# Fitting a minibinder to the strand and helix of a mannosidase

The surface covered here belongs to a mannan endo-1,4-beta-mannosidase from Bdelloidea. It consists mainly of a strand at the start of the chain and one face of a nearby helix. A 67-residue minibinder lays its first strand along the target's strand and its first helix against the target's helix.

Target: MFVGTNFWYGANLGSNGTGGNRVRLVRELDHLHALGVNNLRVQAGSEGPDTEPWRIVPSMQPSPGMYNVDVLDGLDFLLYEMGKRQMRAVMCLNNFWQWSGGFAQYVAWANGTAITIPYPGSYEQFEVFSAQFYSLTEATELFDNHIRFLLARTNRYTNVPYTNDTTIIY

Starting binder: MSEYERFLKKVKEVKDEVLKKYPNATEIILDLDLPPEGNYMKMTVKEGNEVDEYHIIMRDGEIIVLH

In silico complex, binder last:
């Protein structure tokens, strides 16, 4: 039997810097473990500047190719602590969620100009805006760069490359 | 017993009751916002094509189960 949870803020809790709380992270993982949870969906990306509304803060990638090293360290720490508890991480690399930036942010970056992402407008407008992702080569290339960047990481705490980490499920 | 421990104990009790009701369940999803930072849990259970939800809320030291 599969017992899972959505733990999308785990990398931020694991951060060495602003927004981090490793005591809370470890406590919550211990509780999830005690409840028999063994599968966690985690955010492996968040995009856009920390000044944008309706966003997780701090974001992992505040601008194209520029990463918050404390949040990345937090992802490493999260995976390390999950591995100790035989928990598997489903790495959520993309989504349509405004909260994480997501495809809408890649569209905005690809256009390179002042962009109106609908906040807090209609979710239909947001979905139409975000769907441009699939037809914009520049947006898909920026997202592919993020994937390559993550796959090239070696976990600081385990010394295991992400591509070899049995804790991770893609 | 702390509010926290009481909450986790209730979560375990509801999970045990759910497993008795759905002995062939293949999947349980626990969406948690745990004390002291939060006050709720949503439990989604799947058995075949059946999907059921349970909610647990802590408010003013009381634990309320909604189904």
């Amino acid at each position: 039997m599969f017992v899972g949870t959505n733990f999308w803020y785990g990398a931020n809790l694991g951060s060495n810097g602003t927004g981090g709380n490793r005591v809370r992270l470890v406590r919550e993982l211990d509780h999830l473990h005690a409840l028999g949870v063994n599968n966690l969906r985690v955010q492996a990306g968040s995009e856009g500047p920390d000044t944008e509304p309706w966003r997780i803060v701090p974001s992992m990638q505040p601008s194209p190719g520029m990463y918050n090293v404390d949040v990345l360290d937090g992802l490493d720490f999260l995976l390390y602590e999950m591995g100790k508890r035989q928990m598997r991480a489903v790495m959520c690399l993309n989504n349509f969620w405004q909260w994480s930036g997501g495809f809408a942010q890649y569209v905005a970056w690809a256009n390179g100009t002042a962009i109106t992402i609908p906040y807090p407008g209609s979710y239909e407008q947001f979905e139409v805006f975000s769907a441009q992702f699939y037809s914009l080569t520049e947006a898909t290339e920026l997202f592919d760069n993020h994937i390559r960047f993550l796959l090239a990481r070696t976990n600081r705490y385990t010394n295991v490359p992400y591509t070899n980490d049995t804790t991770i499920i893609y | 017993m702390s509010e926290y421990e009481r909450f986790l104990k209730k979560v375990k009790e509801v999970k045990d009751e759910v497993l008795k009701k759905y002995p062939n369940a293949t999947e349980i999803i626990l969406d948690l916002d745990l004390p002291p930072e939060g006050n709720y849990m949503k439990m989604t259970v799947k058995e075949g094509n059946e999907v059921d939800e349970y909610h647990i809320i802590m408010r003013d030291g009381e634990i309320i189960v909604l189904h």

Every structure and binding effect here is computed, not measured. Each candidate carries several substitutions in the binder and is compared with the incumbent, the best design so far.

## The paired strands and their surroundings

Problem: Is a candidate with Glu27 to Gln and Ile28 to Glu predicted to bind better than the starting design, worse, or the same?

Solution: Worse. In the incumbent, binder Glu27 rests on target Phe2, while Ile28 touches target Met1 and forms backbone hydrogen bonds with Phe2 and Gly4. The candidate cannot be placed reliably. A charge in this hydrophobic spot is a plausible cause.

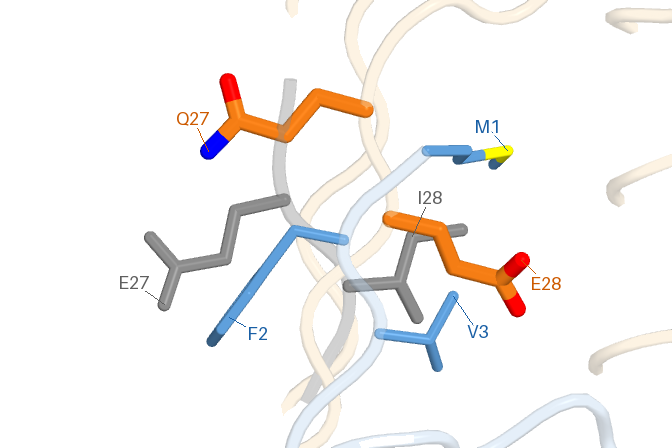
Ile28 to Glu and Glu27 to Gln beside target Met1, Phe2 and Val3, with old side chains gray, new ones orange and target residues blue. Here and below, any dashes link polar atoms that lie close in one sampled model; the text goes by what most predictions agree on, which may be fewer bonds.

Problem: Which way does predicted affinity move with Leu8 to His and Glu37 to Phe?

Solution: Downward. Binder Leu8 lies against target His31, and Glu37 touches target Arg24 and forms a salt bridge with Arg27, though near the like-charged Glu28. Histidine makes the first site more polar, and phenylalanine cannot form the bridge. With no dependable pose, either could be responsible.

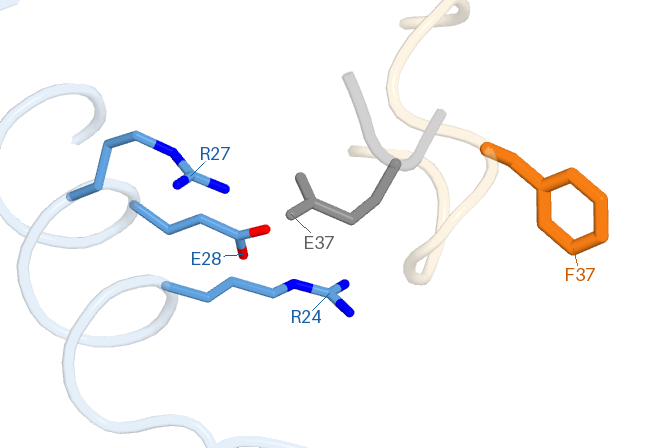
Glu37 to Phe, laid onto the earlier design's pose, near target Arg24, Arg27 and Glu28.

Problem: What is the modelled impact of Lys12 to Arg, Glu27 to Thr and Leu30 to Asn?

Solution: Predicted binding strength decreases, and the pose is again uncertain. In the incumbent, Lys12 touches target Leu35, Glu27 touches target Phe2, and Leu30 nestles among target Val3, Leu35 and Val37. Polar asparagine probably suits that greasy cluster poorly.

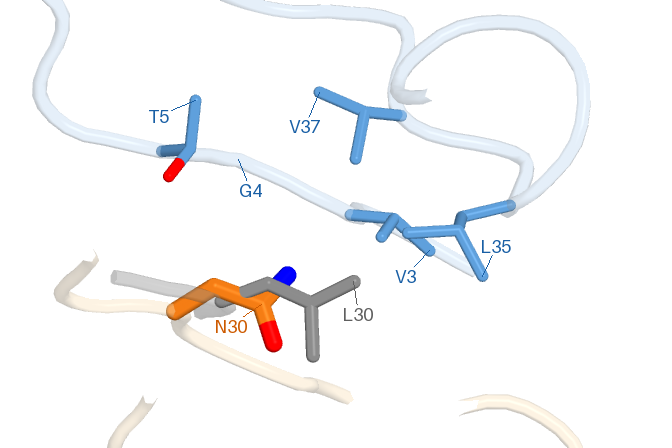
Leu30 to Asn among target Val3, Gly4, Thr5, Leu35 and Val37.

Problem: Might a candidate with Leu8 to Ile and Lys15 to Met be expected to bind more poorly?

Solution: No; predicted binding is similar, so the starting design stays. Isoleucine meets target His31 as leucine does, and Met15 only grazes target Val3 and Leu35, much as lysine grazes Leu35. Binder Leu34 loses its contact with His31 at no evident cost.

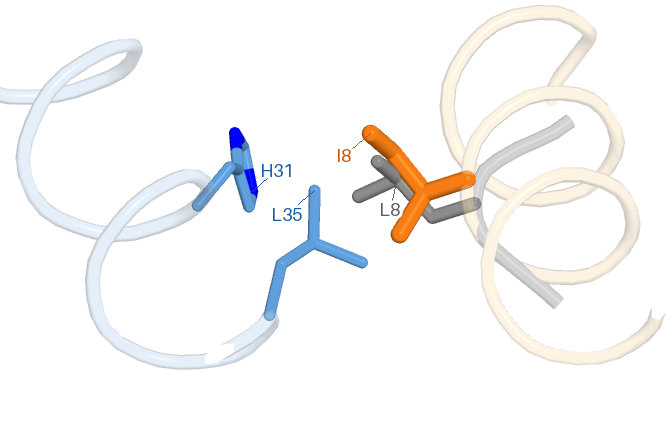
Leu8 to Ile beside target His31 and Leu35.

Problem: Is a candidate with Ile29 to Trp and Leu34 to Glu predicted to be worse than the incumbent?

Solution: No, it is far better, and both substitutions carry forward. On the binder's strand, Ile29 covers only target Phe2 and Gly4; tryptophan also reaches Thr5 and Arg41. Glycine has no side chain, so it plausibly leaves room for a broad ring.

In the binder's loop, Glu34 gives up leucine's contact with target His31 and finds no steady partner. A few other contacts lapse, including binder Tyr4's hydrogen bond to His31. Tryptophan is the likelier source of the gain, though it is not tested alone.

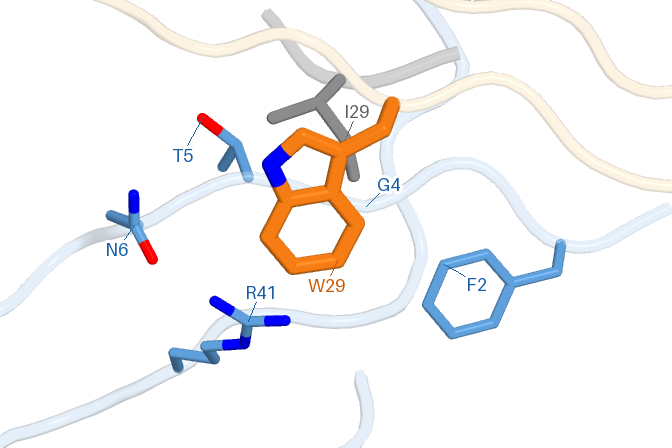
Ile29 to Trp over target Phe2, Gly4, Thr5, Asn6 and Arg41.

## The helix face and the neighboring strand

Problem: By your best estimate, do Tyr4 to Glu, Glu5 to Asp and Leu8 to Phe strengthen, weaken or preserve binding?

Solution: They strengthen it, by the computed estimate, and this candidate becomes the incumbent. All three lie in the binder's first helix. Where Tyr4 only brushes target His31, glutamate hydrogen-bonds to it and forms a salt bridge with target Arg27. Phe8 extends leucine's contact with His31 to target Leu35, while position 5 stays marginal. Binder Trp29 and Asp31 also gain contacts with target Asn6. Charge pairing and wider hydrophobic cover may both contribute.

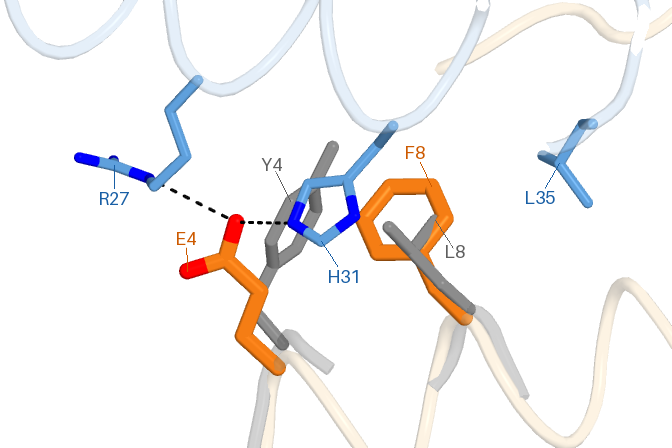
Tyr4 to Glu and Leu8 to Phe near target Arg27, His31 and Leu35, with the old binder laid onto the new pose.

Problem: With Leu32 to Ile, Pro35 to Gly and Met41 to Arg, is predicted binding better, worse, or the same?

Solution: Much worse. Binder Leu32 sits against the target's Glu28 and Leu32, whereas isoleucine, branched nearer the backbone, only skims target Thr5, Asn6 and Tyr9. Glycine loses proline's contacts with target Tyr9 and Arg24 and probably loosens the loop. Binder Arg41 loses methionine's faint touch on target Leu35.

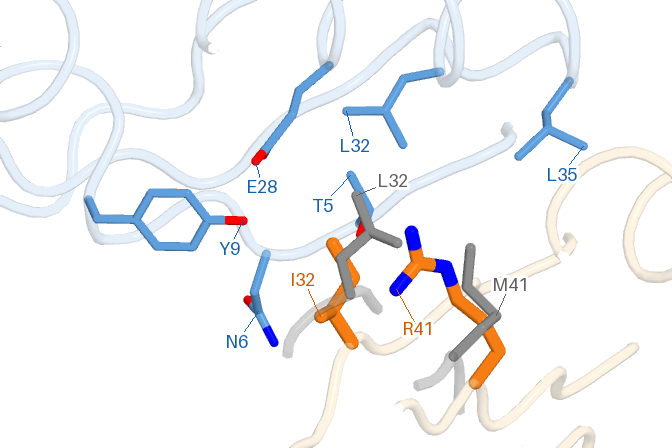
Leu32 to Ile and Met41 to Arg near target Thr5, Asn6, Tyr9, Glu28, Leu32 and Leu35.

Problem: Where does predicted affinity go with Phe8 to Asn, Ile28 to Trp and Leu30 to Asn?

Solution: Sharply downward, with no trustworthy pose. Three hydrophobic contacts change together: Phe8 on target His31 and Leu35, Ile28 on target Met1 and Val3, and Leu30 on target Leu35 and Val37. The asparagines remove nonpolar surface, and tryptophan may be too bulky for position 28.

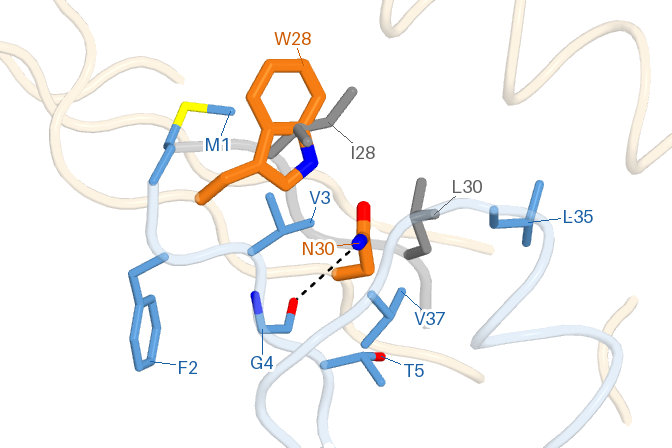
Leu30 to Asn and Ile28 to Trp beside target Met1 through Thr5, Leu35 and Val37.

Problem: How do Val11 to Ile, Ile28 to Leu and Asp31 to Leu affect modelled binding strength?

Solution: It is essentially unaffected, and the incumbent stays. Ile11 keeps valine's contact with target Leu35. Leu28 loses target Met1 but retains Val3 and the backbone pairing. Binder Leu31 trades aspartate's hydrogen bonds to target Asn6 for contact with Thr5, suggesting that those bonds are replaceable.

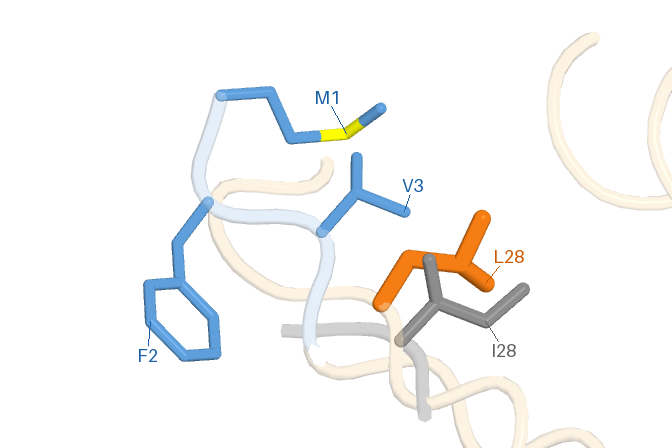
Ile28 to Leu beside target Met1, Phe2 and Val3.

Problem: Might a candidate with Glu4 to Tyr and Trp29 to Ile be expected to bind more poorly?

Solution: Yes, poorer binding is expected. Both positions return to their starting residues. Tyrosine touches target Arg27 and His31 but lacks glutamate's salt bridge and hydrogen bond, and isoleucine withdraws from target Thr5, Asn6 and Arg41. The pair appears to matter, though we cannot divide the loss between them.

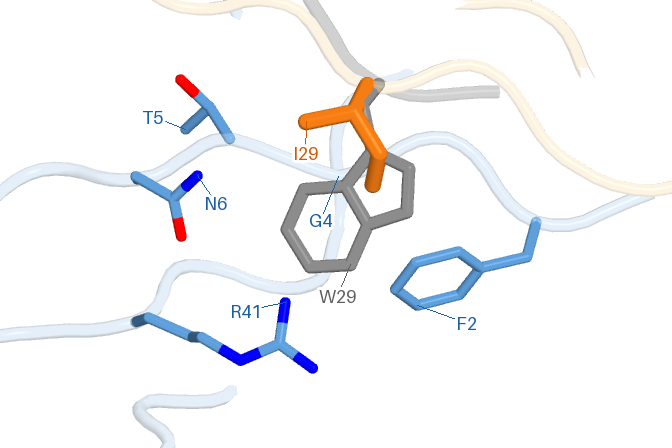
Trp29 to Ile over target Phe2, Gly4, Thr5, Asn6 and Arg41.

Problem: Is a candidate with Glu4 to Asp and Glu27 to Lys predicted to bind worse than the incumbent?

Solution: Yes, far worse. Aspartate keeps the bridge to target Arg27 but, one carbon shorter, misses His31. Lys27 still touches target Phe2, although its charge is reversed. Binder Leu30 also loses contact with target Leu35 and Val37, so the cost may extend beyond the substituted sites.

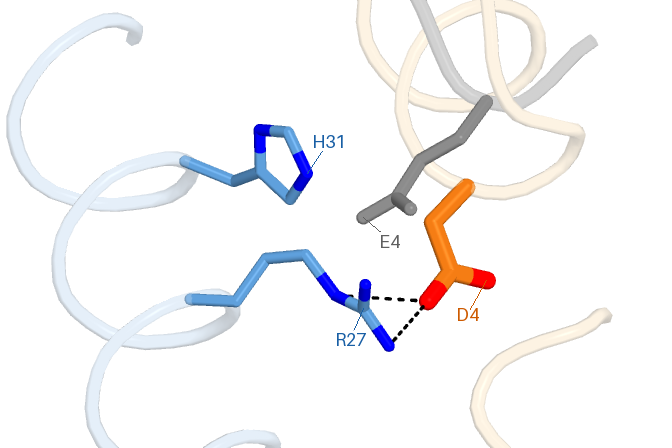
Glu4 to Asp beside target Arg27 and His31.

Problem: Would you estimate that Phe8 to Thr, Trp29 to Asn and Pro35 to Gln strengthen, weaken or preserve binding?

Solution: They weaken it greatly, by the computed estimate. Thr8 hydrogen-bonds to target His31 and still touches Leu35. Asn29 hydrogen-bonds to target Arg41 and the Thr5 backbone but leaves Phe2 and Asn6. Gln35 loses proline's loop contacts, and binder Glu4 loses its salt bridge and hydrogen bond. The new polar contacts, including a bridge from binder Glu27 to Arg41, apparently cannot make up for these losses.

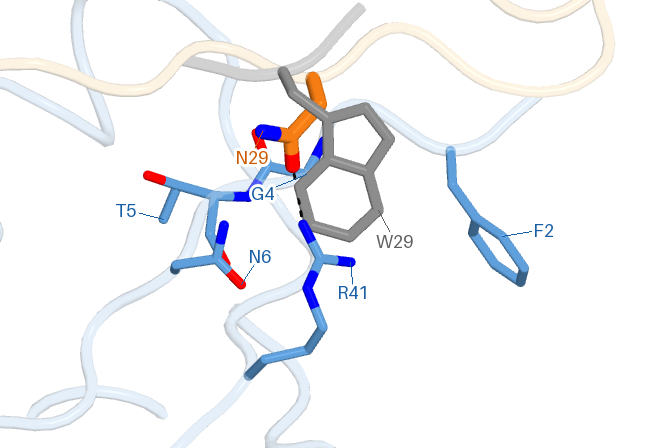
Trp29 to Asn over target Phe2, Gly4, Thr5, Asn6 and Arg41.

## The ends of the interface and the hydrophobic patch

Problem: Is a candidate with Glu4 to Gln, Thr26 to Phe and Glu37 to Asp modelled as better, worse, or the same?

Solution: Far worse. Glutamine still touches target His31 but no longer hydrogen-bonds to it, and offers target Arg27 a neutral hydrogen bond in place of a salt bridge. Phe26 keeps the backbone bond to target Phe2 and adds nothing, while Asp37 loses a slight touch on target Arg24. The missing charge at position 4 may account for part of the drop.

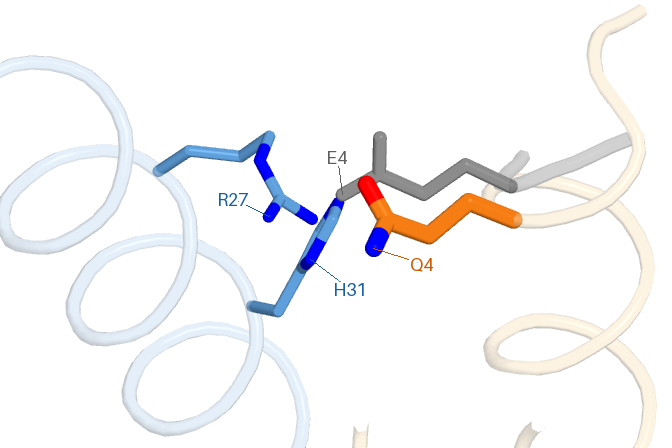
Glu4 to Gln beside target Arg27 and His31.

Problem: In which direction do Phe8 to Thr and Thr26 to Tyr move predicted affinity?

Solution: Steeply downward. Thr8 touches and hydrogen-bonds to target His31 but misses Leu35, and Tyr26 merely keeps the backbone bond to target Phe2. As in the earlier Thr8 candidate, binder Glu4 loses its bonds to target Arg27 and His31. Phe8 may therefore help hold its neighbor in position.

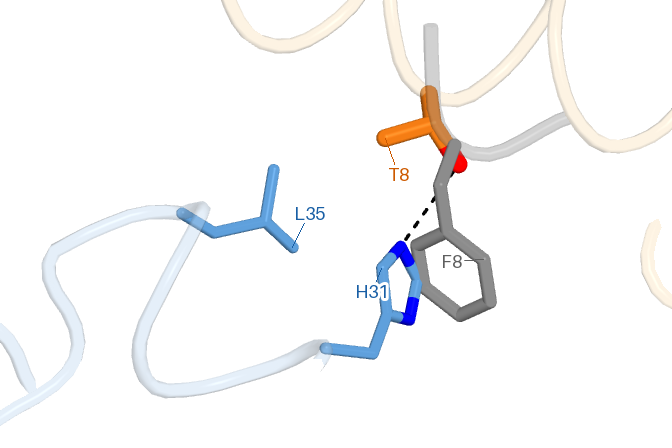
Phe8 to Thr beside target His31 and Leu35.

Problem: What do Ala25 to Leu and Trp29 to Tyr do to modelled binding strength?

Solution: It decreases greatly. In the binder's loop, Leu25 rests on target Met1, which alanine hardly reaches. Tyrosine keeps target Gly4, Thr5 and Arg41 and hydrogen-bonds to the Asn6 backbone, but leaves Phe2. Binder Leu30 also loses target Leu35 and Val37. A single ring may be too small here, though Leu25 could share the blame.

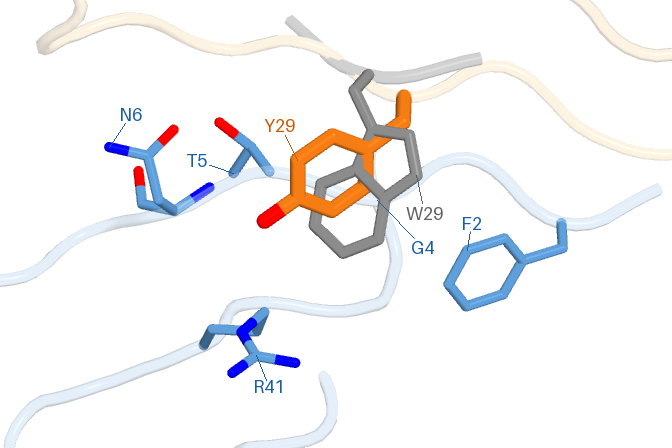
Trp29 to Tyr over target Phe2, Gly4, Thr5, Asn6 and Arg41.

Problem: Should we expect poorer binding with Lys12 to Val, Ala25 to Gln and Leu30 to Tyr?

Solution: Yes, much poorer binding is expected. Valine scarcely reaches target Leu35, which lysine covers, and Gln25 gains contact with target Met1. Tyr30 keeps leucine's contacts and adds target Val3, while binder Glu4, Leu19 and Asp31 each lose an interaction. Crowding is possible, but the contacts do not clearly explain so large a drop.

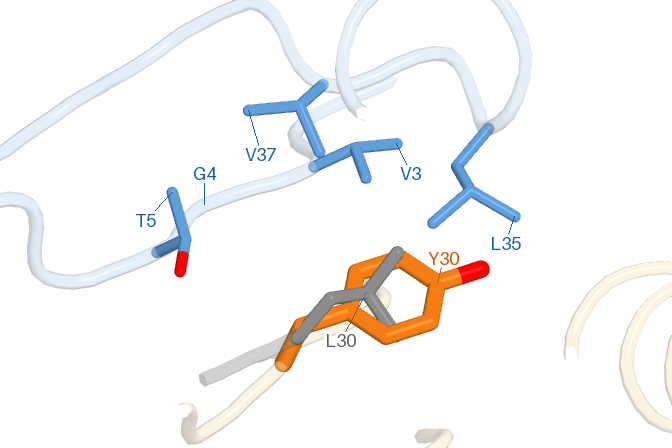
Leu30 to Tyr among target Val3, Gly4, Thr5, Leu35 and Val37.

## What this surface asks of a binder

The best design carries Tyr4 to Glu, Glu5 to Asp, Leu8 to Phe, Ile29 to Trp and Leu34 to Glu. It has a confidently modelled interface and is predicted to bind far better than the start.

Final binder: MSEEDRFFKKVKEVKDEVLKKYPNATEIWLDLDEPPEGNYMKMTVKEGNEVDEYHIIMRDGEIIVLH

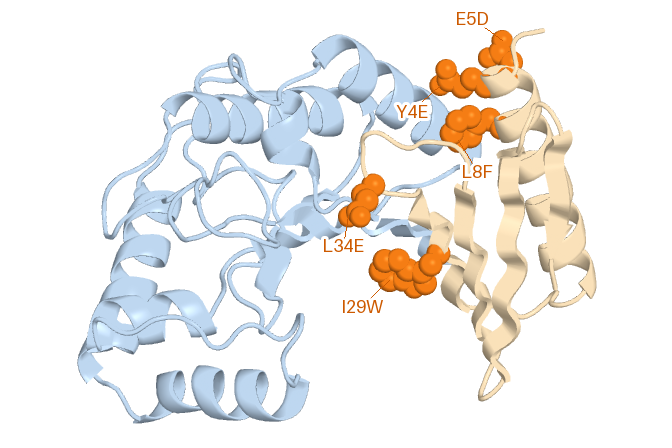
The whole final complex, with the target pale blue, the binder pale orange and side chains that differ from the start as orange spheres.

No substitution is tested alone, so preferences at single positions are inferences. The predictions favor a binder strand whose positions 26, 28 and 30 pair with the backbone of target Phe2 and Gly4. Along it, they favor isoleucine or leucine at 28, leucine at 30 and 32, and tryptophan at 29 to span target Phe2, Gly4, Thr5, Asn6 and Arg41.

On the binder's helix, they favor glutamate at 4, with the charge to pair with target Arg27 and the length to reach His31. Phenylalanine at 8 covers target His31 and Leu35, and valine or isoleucine serves at 11. In the binder's loop, Pro35 supplies contact with target Tyr9 and Arg24.

The predictions argue against polar side chains at binder positions 8, 28 and 30, bulky rings at 26, 28 and 30, smaller residues at 29, and a shortened or neutral replacement for Glu4.